The target is a PqqD family protein from Myxococcia.

Target sequence: MSSLKQNSSVHFRNFDEHLILLDPNNALLHQLNEVGARIWELCDGQHTANEIANTLAQEYDVSVEQAREDLEQFTTQLKAKNLVTVGSSATT

Starting minibinder: MSKKKKKKEYYSVIKIKRKPKKKKKKDDEDEEGEEYIEVRFKGKFLSEKMARRIAIEAAKLAAEVLLGAKKYKIEAYVEEDENGDIVHVAKAIL

Every structure and binding outcome here is computed, not measured.

## Step 1: K5L/Y11F

Against the starting design, the predicted outcome for K5L/Y11F is a gain. In a binder loop, L5 finds target V35, Y60 and D70, where lysine had no steady partner. On the binder's first strand, F11 keeps tyrosine's contacts with target L32, F74 and K81 and adds H30, Q77, L78 and L83. Shedding a hydroxyl plausibly suits this largely nonpolar patch, though either replacement could be responsible. The pair becomes the current lead.

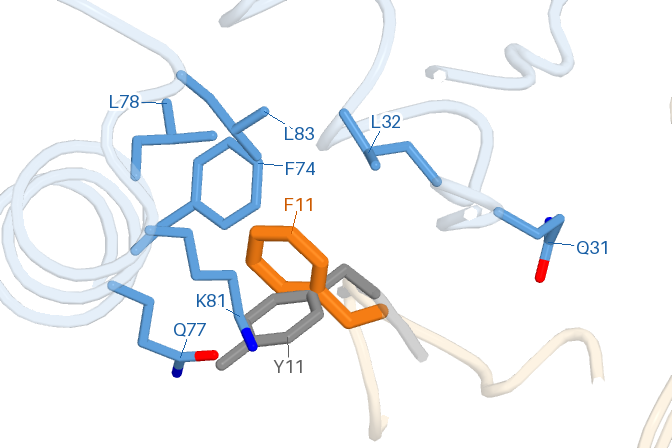
Y11F, with the old side chain in gray, the new one in orange, and target residues including L32, F74 and K81 in blue. These views use one predicted model apiece and draw its polar contacts as dashes; the text goes by what most predictions agree on, which may be fewer bonds.

## Step 2: F11I/V13E

With F11I/V13E, predicted affinity rises. Binder I11 still packs against target H30, L32, F74, Q77 and K81 but gives up L78 and L83, while E13 only grazes target L28, L29 and H30. The contacts do not explain the gain, although a β-branched isoleucine may suit the strand. Both replacements enter the current lead.

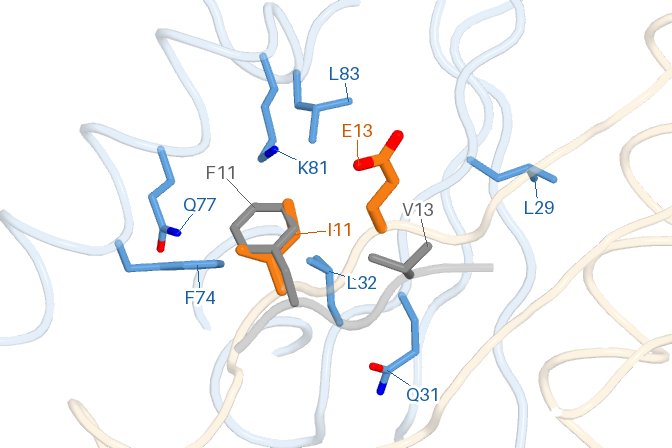
F11I/V13E beside target L29, L32, F74 and K81.

## Step 3: E64Q/L66Y

In silico, E64Q/L66Y looks like a downgrade. On the binder's helix, Q64 reduces a salt bridge with target R13 to a hydrogen bond. Y66 keeps leucine's packing on target L22, P24 and A27 and adds a hydrogen bond to the A27 backbone. The lost charge pairing or the bulkier ring may outweigh that addition, and the current lead stands.

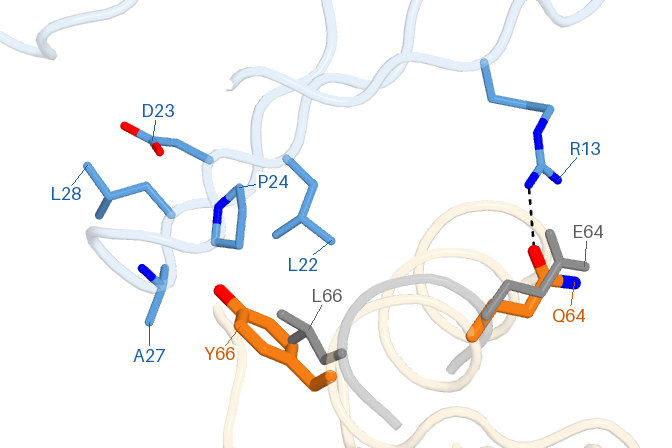
E64Q/L66Y with target R13, L22, P24 and A27.

## Step 4: E9D/L61S

For modelled binding, E9D/L61S is detrimental. Binder L61, in the helix, covers target H11, F12, I20 and L22, whereas serine offers only a hydrogen bond to target R13. The shorter D9 loses the binder loop's hydrogen bond from this position to target N33. Uncovering a hydrophobic surface is a likely cost, though the two effects cannot be separated. Neither replacement is kept.

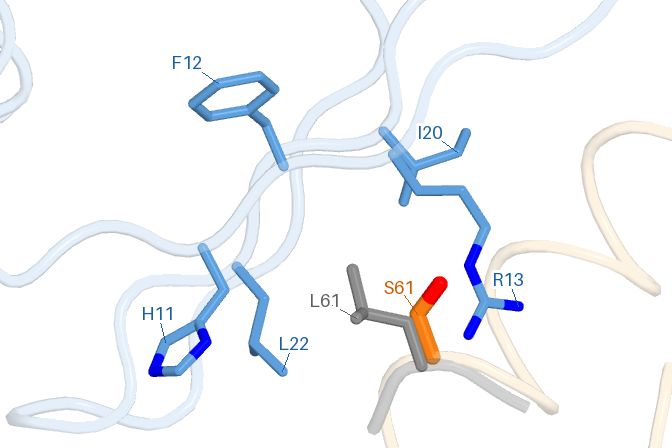
L61S facing target H11, F12, R13, I20 and L22.

## Step 5: I14L/F41Y

Predicted binding with I14L/F41Y holds. Binder L14 preserves isoleucine's backbone hydrogen bond with target L29 and its packing on L29, H30 and Q31. On the binder's third strand, Y41 trades packing on target Q31 for a hydrogen bond to it. These look like even exchanges, and the current lead is unchanged.

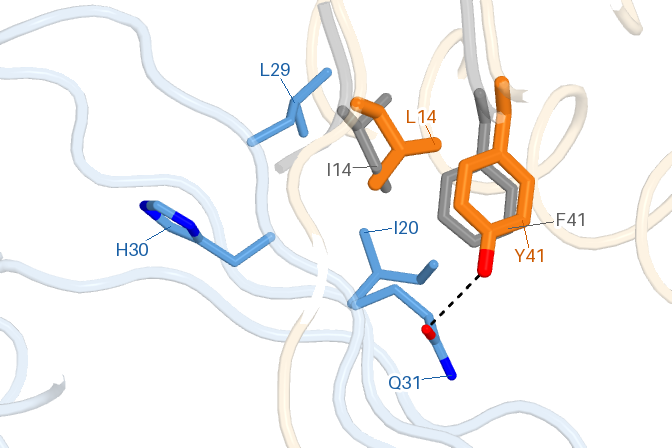
I14L/F41Y near target L29, H30 and Q31.

## Step 6: F41L/R53S

The F41L/R53S variant is predicted to bind about as well as the current lead. Binder L41 loses steady contact with target Q31. In the helix, S53 still touches target F15 but cannot form arginine's salt bridge with D16. Neither lost interaction appears essential, and the variant is set aside.

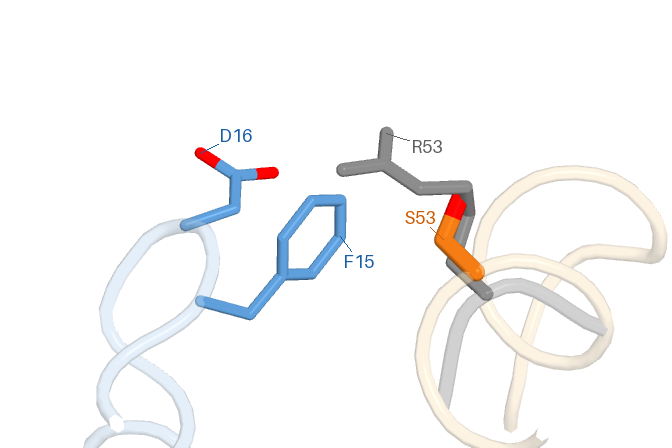
R53S beside target F15 and D16.

## Step 7: Y10R/I11F

The computed outcome for Y10R/I11F is a loss. Binder R10 retains tyrosine's backbone bond with target N33 and its packing on V35 and F74, adding contacts with N33 and G36. F11 reaches target L78 and L83 again but leaves Q77, and binder E9 loses its bond to N33. Broader contact brings no advantage here, so Y10 and I11 stay.

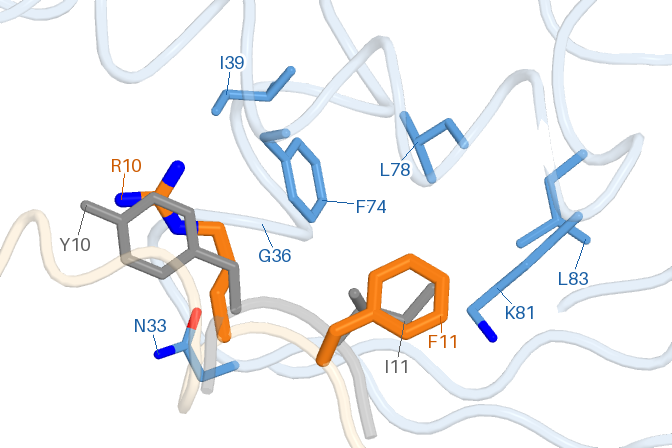
Y10R/I11F with target N33, G36, F74, L78 and L83.

## Step 8: Y10V/I14L

With Y10V/I14L, expected affinity holds steady. Binder V10 gives up target V35 but keeps F74 and the backbone bond with N33, while L14 again reproduces isoleucine's contacts. Main-chain pairing may matter more at position 10 than the aromatic ring. The current lead remains.

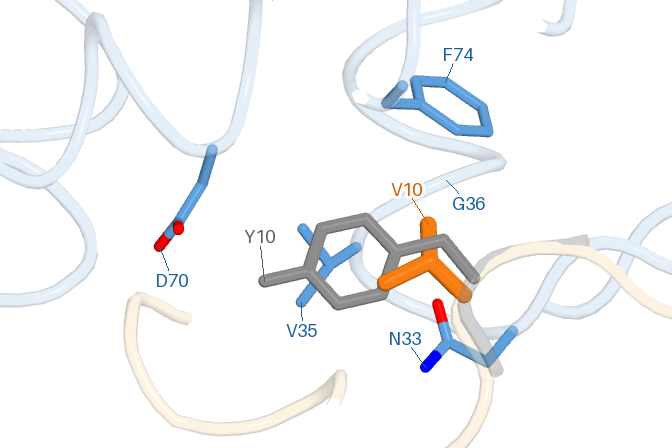
Y10V near target N33, V35 and F74.

## Step 9: K8E/M50Q

In the model, K8E/M50Q looks like a wash. Binder loop position 8 has no steady partner with either charge. In the helix, methionine packs on target F15, D16 and H18, whereas the more polar Q50 merely brushes H18. That packing seems dispensable, and neither replacement is adopted.

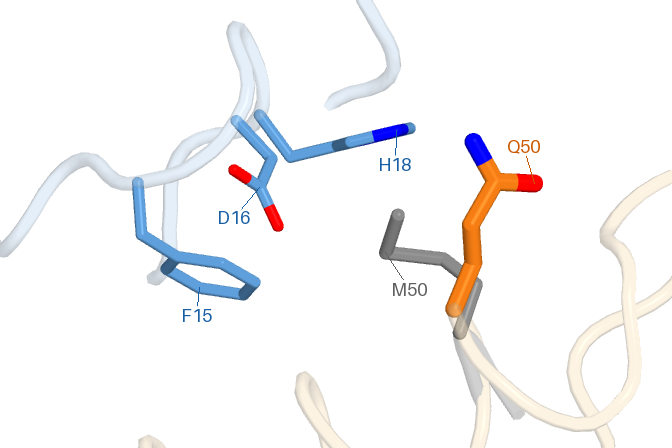
M50Q beside target F15, D16 and H18.

## Step 10: I11F/S12L

I11F/S12L is predicted to be detrimental to binding. Binder F11 adds target L78 and L83 to isoleucine's contacts. L12 keeps the backbone pairing with target Q31 but replaces serine's side-chain hydrogen bond with packing. Phenylalanine at 11 has now accompanied two losses, suggesting that its extra reach is no better fit, though L12 may contribute. The current lead stands.

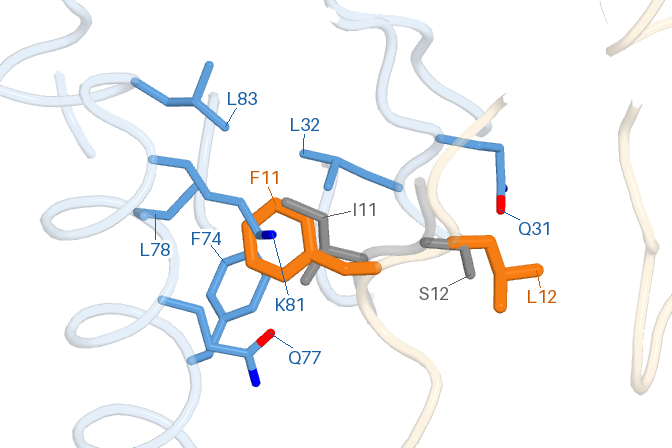
I11F/S12L with target Q31, L32, F74, L78 and L83.

## Step 11: K8D/K60R

Computed binding with K8D/K60R holds. Binder D8 has no steady contact, and R60 in the helix only skirts target R13, as lysine did. Both positions are peripheral, and the pair is not carried forward.

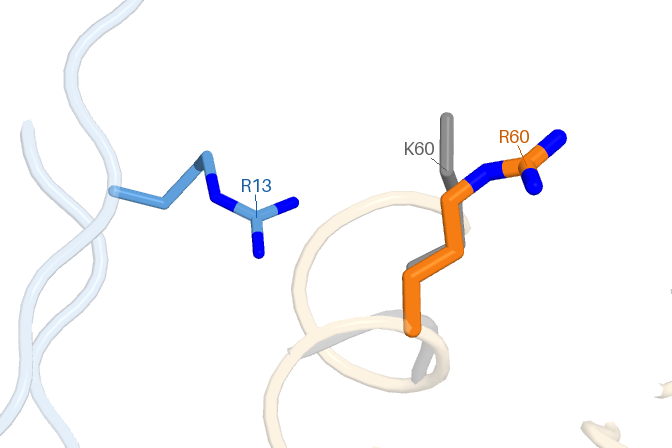
K60R near target R13.

## Step 12: I11Y/I14E

The I11Y/I14E variant binds worse in the prediction. Binder Y11 loses target H30. E14 keeps the backbone bond with target L29 but loses the packing on L29, H30 and Q31 that isoleucine and leucine both provide. Each replacement puts a polar group where a nonpolar one lay, which may explain the decline. Both are discarded.

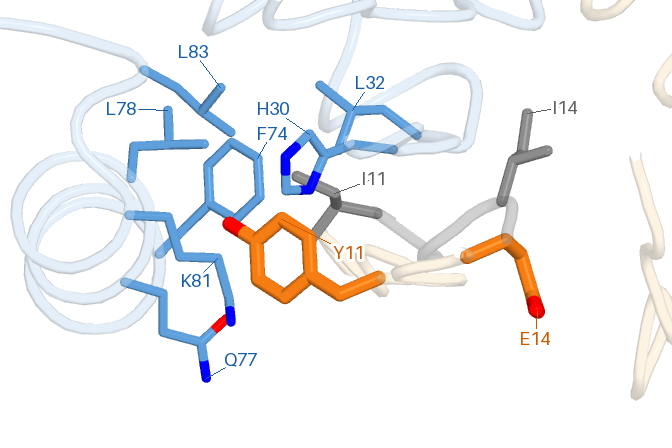
I11Y/I14E, with the old binder laid onto the new pose, near target H30, L32, F74 and K81.

## Step 13: V39A/E57K

The predicted outcome for V39A/E57K is a wash. On the binder's third strand, A39 loses valine's glancing contact with target L29. In the helix, K57 forfeits glutamate's salt bridge with target R13 but keeps F15 and adds I20. Packing by lysine's long aliphatic stem may offset the lost pairing. The current lead is retained.

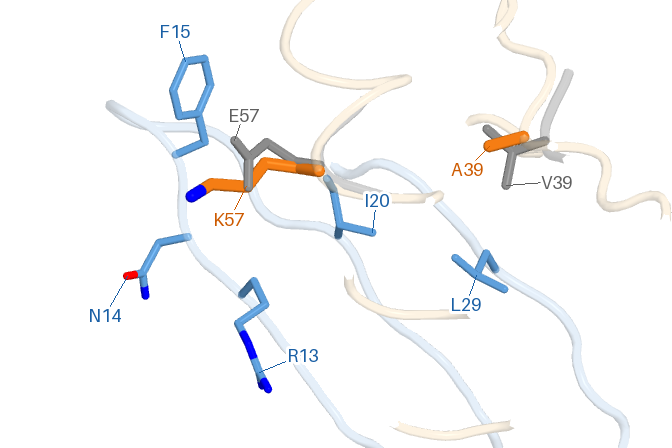
V39A/E57K with target R13, F15, I20 and L29.

## Step 14: K6P/K60E

With K6P/K60E, modelled affinity holds steady. Binder P6 packs on target V35, where lysine only grazed D70, and E60 forms a salt bridge with target R13. Nearby, binder K3 makes backbone bonds with target E59 and D61, while binder L5 leaves D70. The new contacts yield no net benefit, and neither replacement is kept.

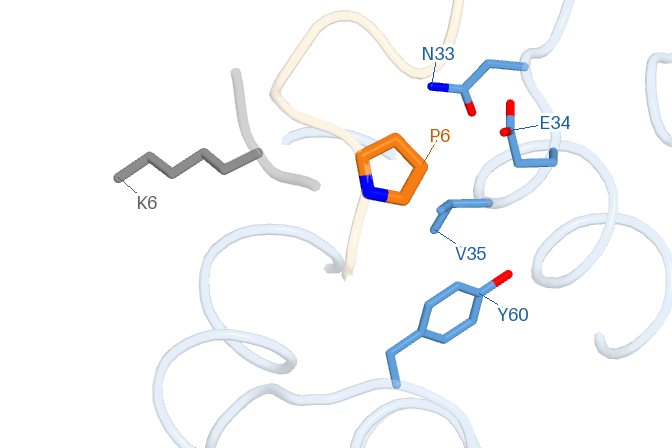
K6P, with the old binder laid onto the new pose, near target N33, V35 and Y60.

## Step 15: I11Y/D27K

Checked in silico, I11Y/D27K looks like a downgrade. Binder Y11 gains a hydrogen bond to target H30 and still packs on H30, L32, F74 and K81, but leaves Q77. Binder loop position 27 has no steady contact before or after, so tyrosine is the likelier cause, even with its new bond. I11 stays.

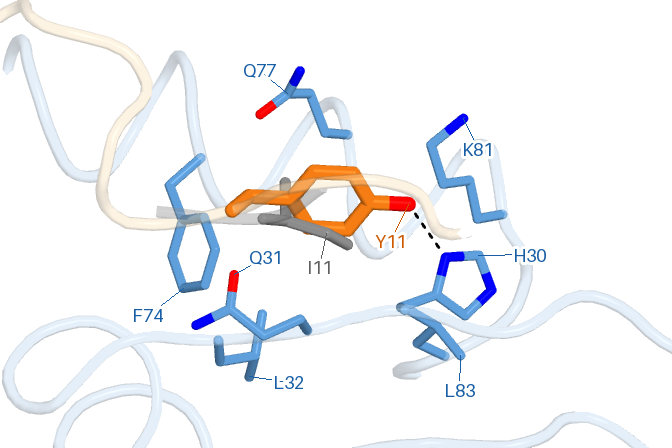
I11Y among target H30, L32, F74, Q77 and K81.

## Step 16: F41G/K60Q

For predicted binding, F41G/K60Q is detrimental. Binder G41 loses the packing on target Q31, and Q60 loses a faint contact with target R13. Because L41 also lacked the Q31 contact without penalty, the interface alone does not explain this. Glycine may instead destabilize the binder's strand. The current lead stands.

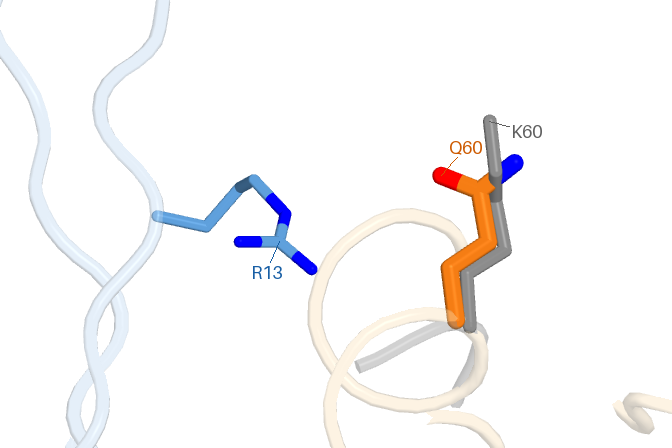
K60Q near target R13.

## Step 17: S2N/S12D

Expected binding with S2N/S12D holds. Binder position 2 has no steady partner either way. D12 loses serine's side-chain hydrogen bond to target Q31 but preserves the backbone pairing, so the side-chain bond appears optional. Neither replacement is adopted.

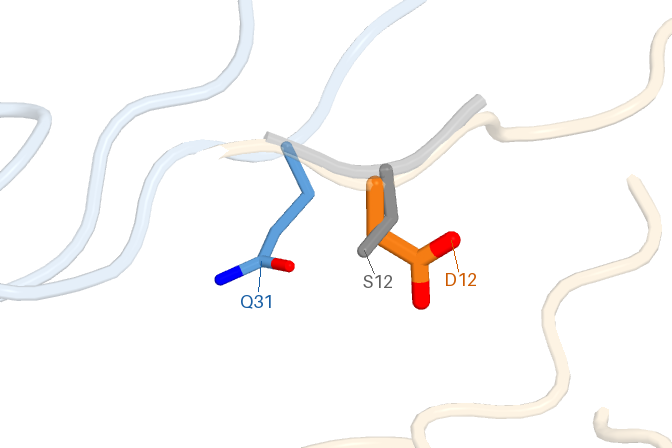
S12D beside target Q31.

## Step 18: L5N/L61F

The L5N/L61F variant is predicted to bind better. Binder F61 keeps leucine's contacts with target H11, F12, I20 and L22 and adds R13. N5 lets go of target V35 and D70, while binder M1 gains V35, L56 and Y60. A larger ring plausibly covers the target's strands more fully, but the rearranged N-terminus may share the credit. Both replacements are kept.

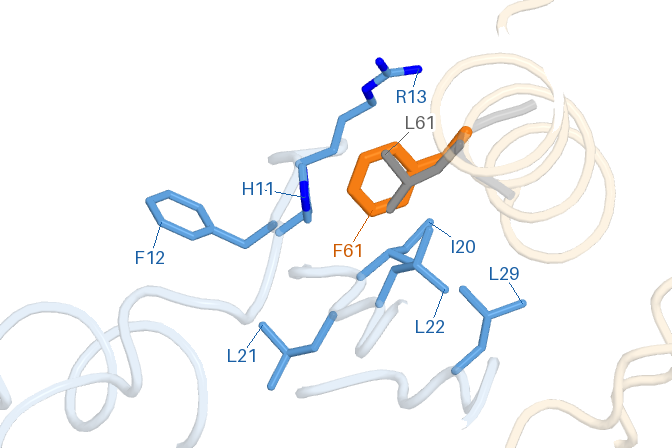
L61F against target H11, F12, R13, I20 and L22.

## What the predictions favor

The best design carries K5N/Y11I/V13E/L61F. It is predicted to bind far better than the start, with a confidently modelled interface.

Final sequence: MSKKNKKKEYISEIKIKRKPKKKKKKDDEDEEGEEYIEVRFKGKFLSEKMARRIAIEAAKFAAEVLLGAKKYKIEAYVEEDENGDIVHVAKAIL

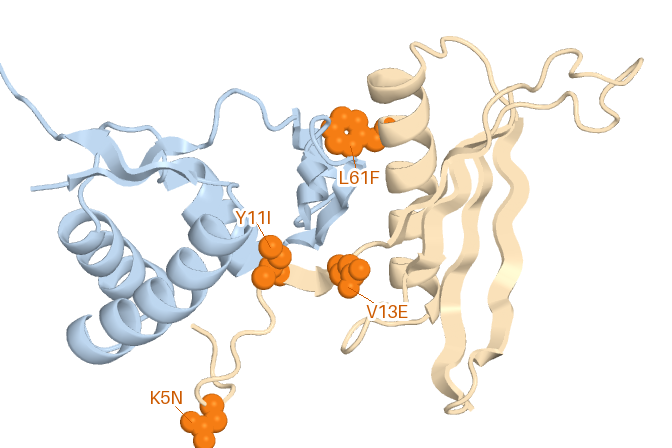
The final complex, with the target in pale blue, the binder in pale orange, and side chains that differ from the start as orange spheres.

The predictions favor a binder that pairs its backbone, at positions 10, 12 and 14, with target N33, Q31 and L29, and surrounds that pairing with nonpolar side chains. Binder position 11, against target H30, L32, F74 and K81, does best with isoleucine, even though phenylalanine reaches farther. Position 14 takes isoleucine or leucine. On the binder's helix, position 61 favors a large hydrophobe, best of all phenylalanine among those tried, over target H11, F12, I20 and L22. Beside it, the best design retains binder L66 against target L22 and P24, and binder E64 paired with target R13.

Binder positions 8, 50, 53 and 57 tolerate change, and the extra salt bridge from position 60 brings no predicted gain. The clearest things to avoid are aromatic rings at 11. Serine at 61, glutamate at 14, glycine at 41 and the E64Q/L66Y pair also accompany predicted losses, though none of these replacements is tested alone.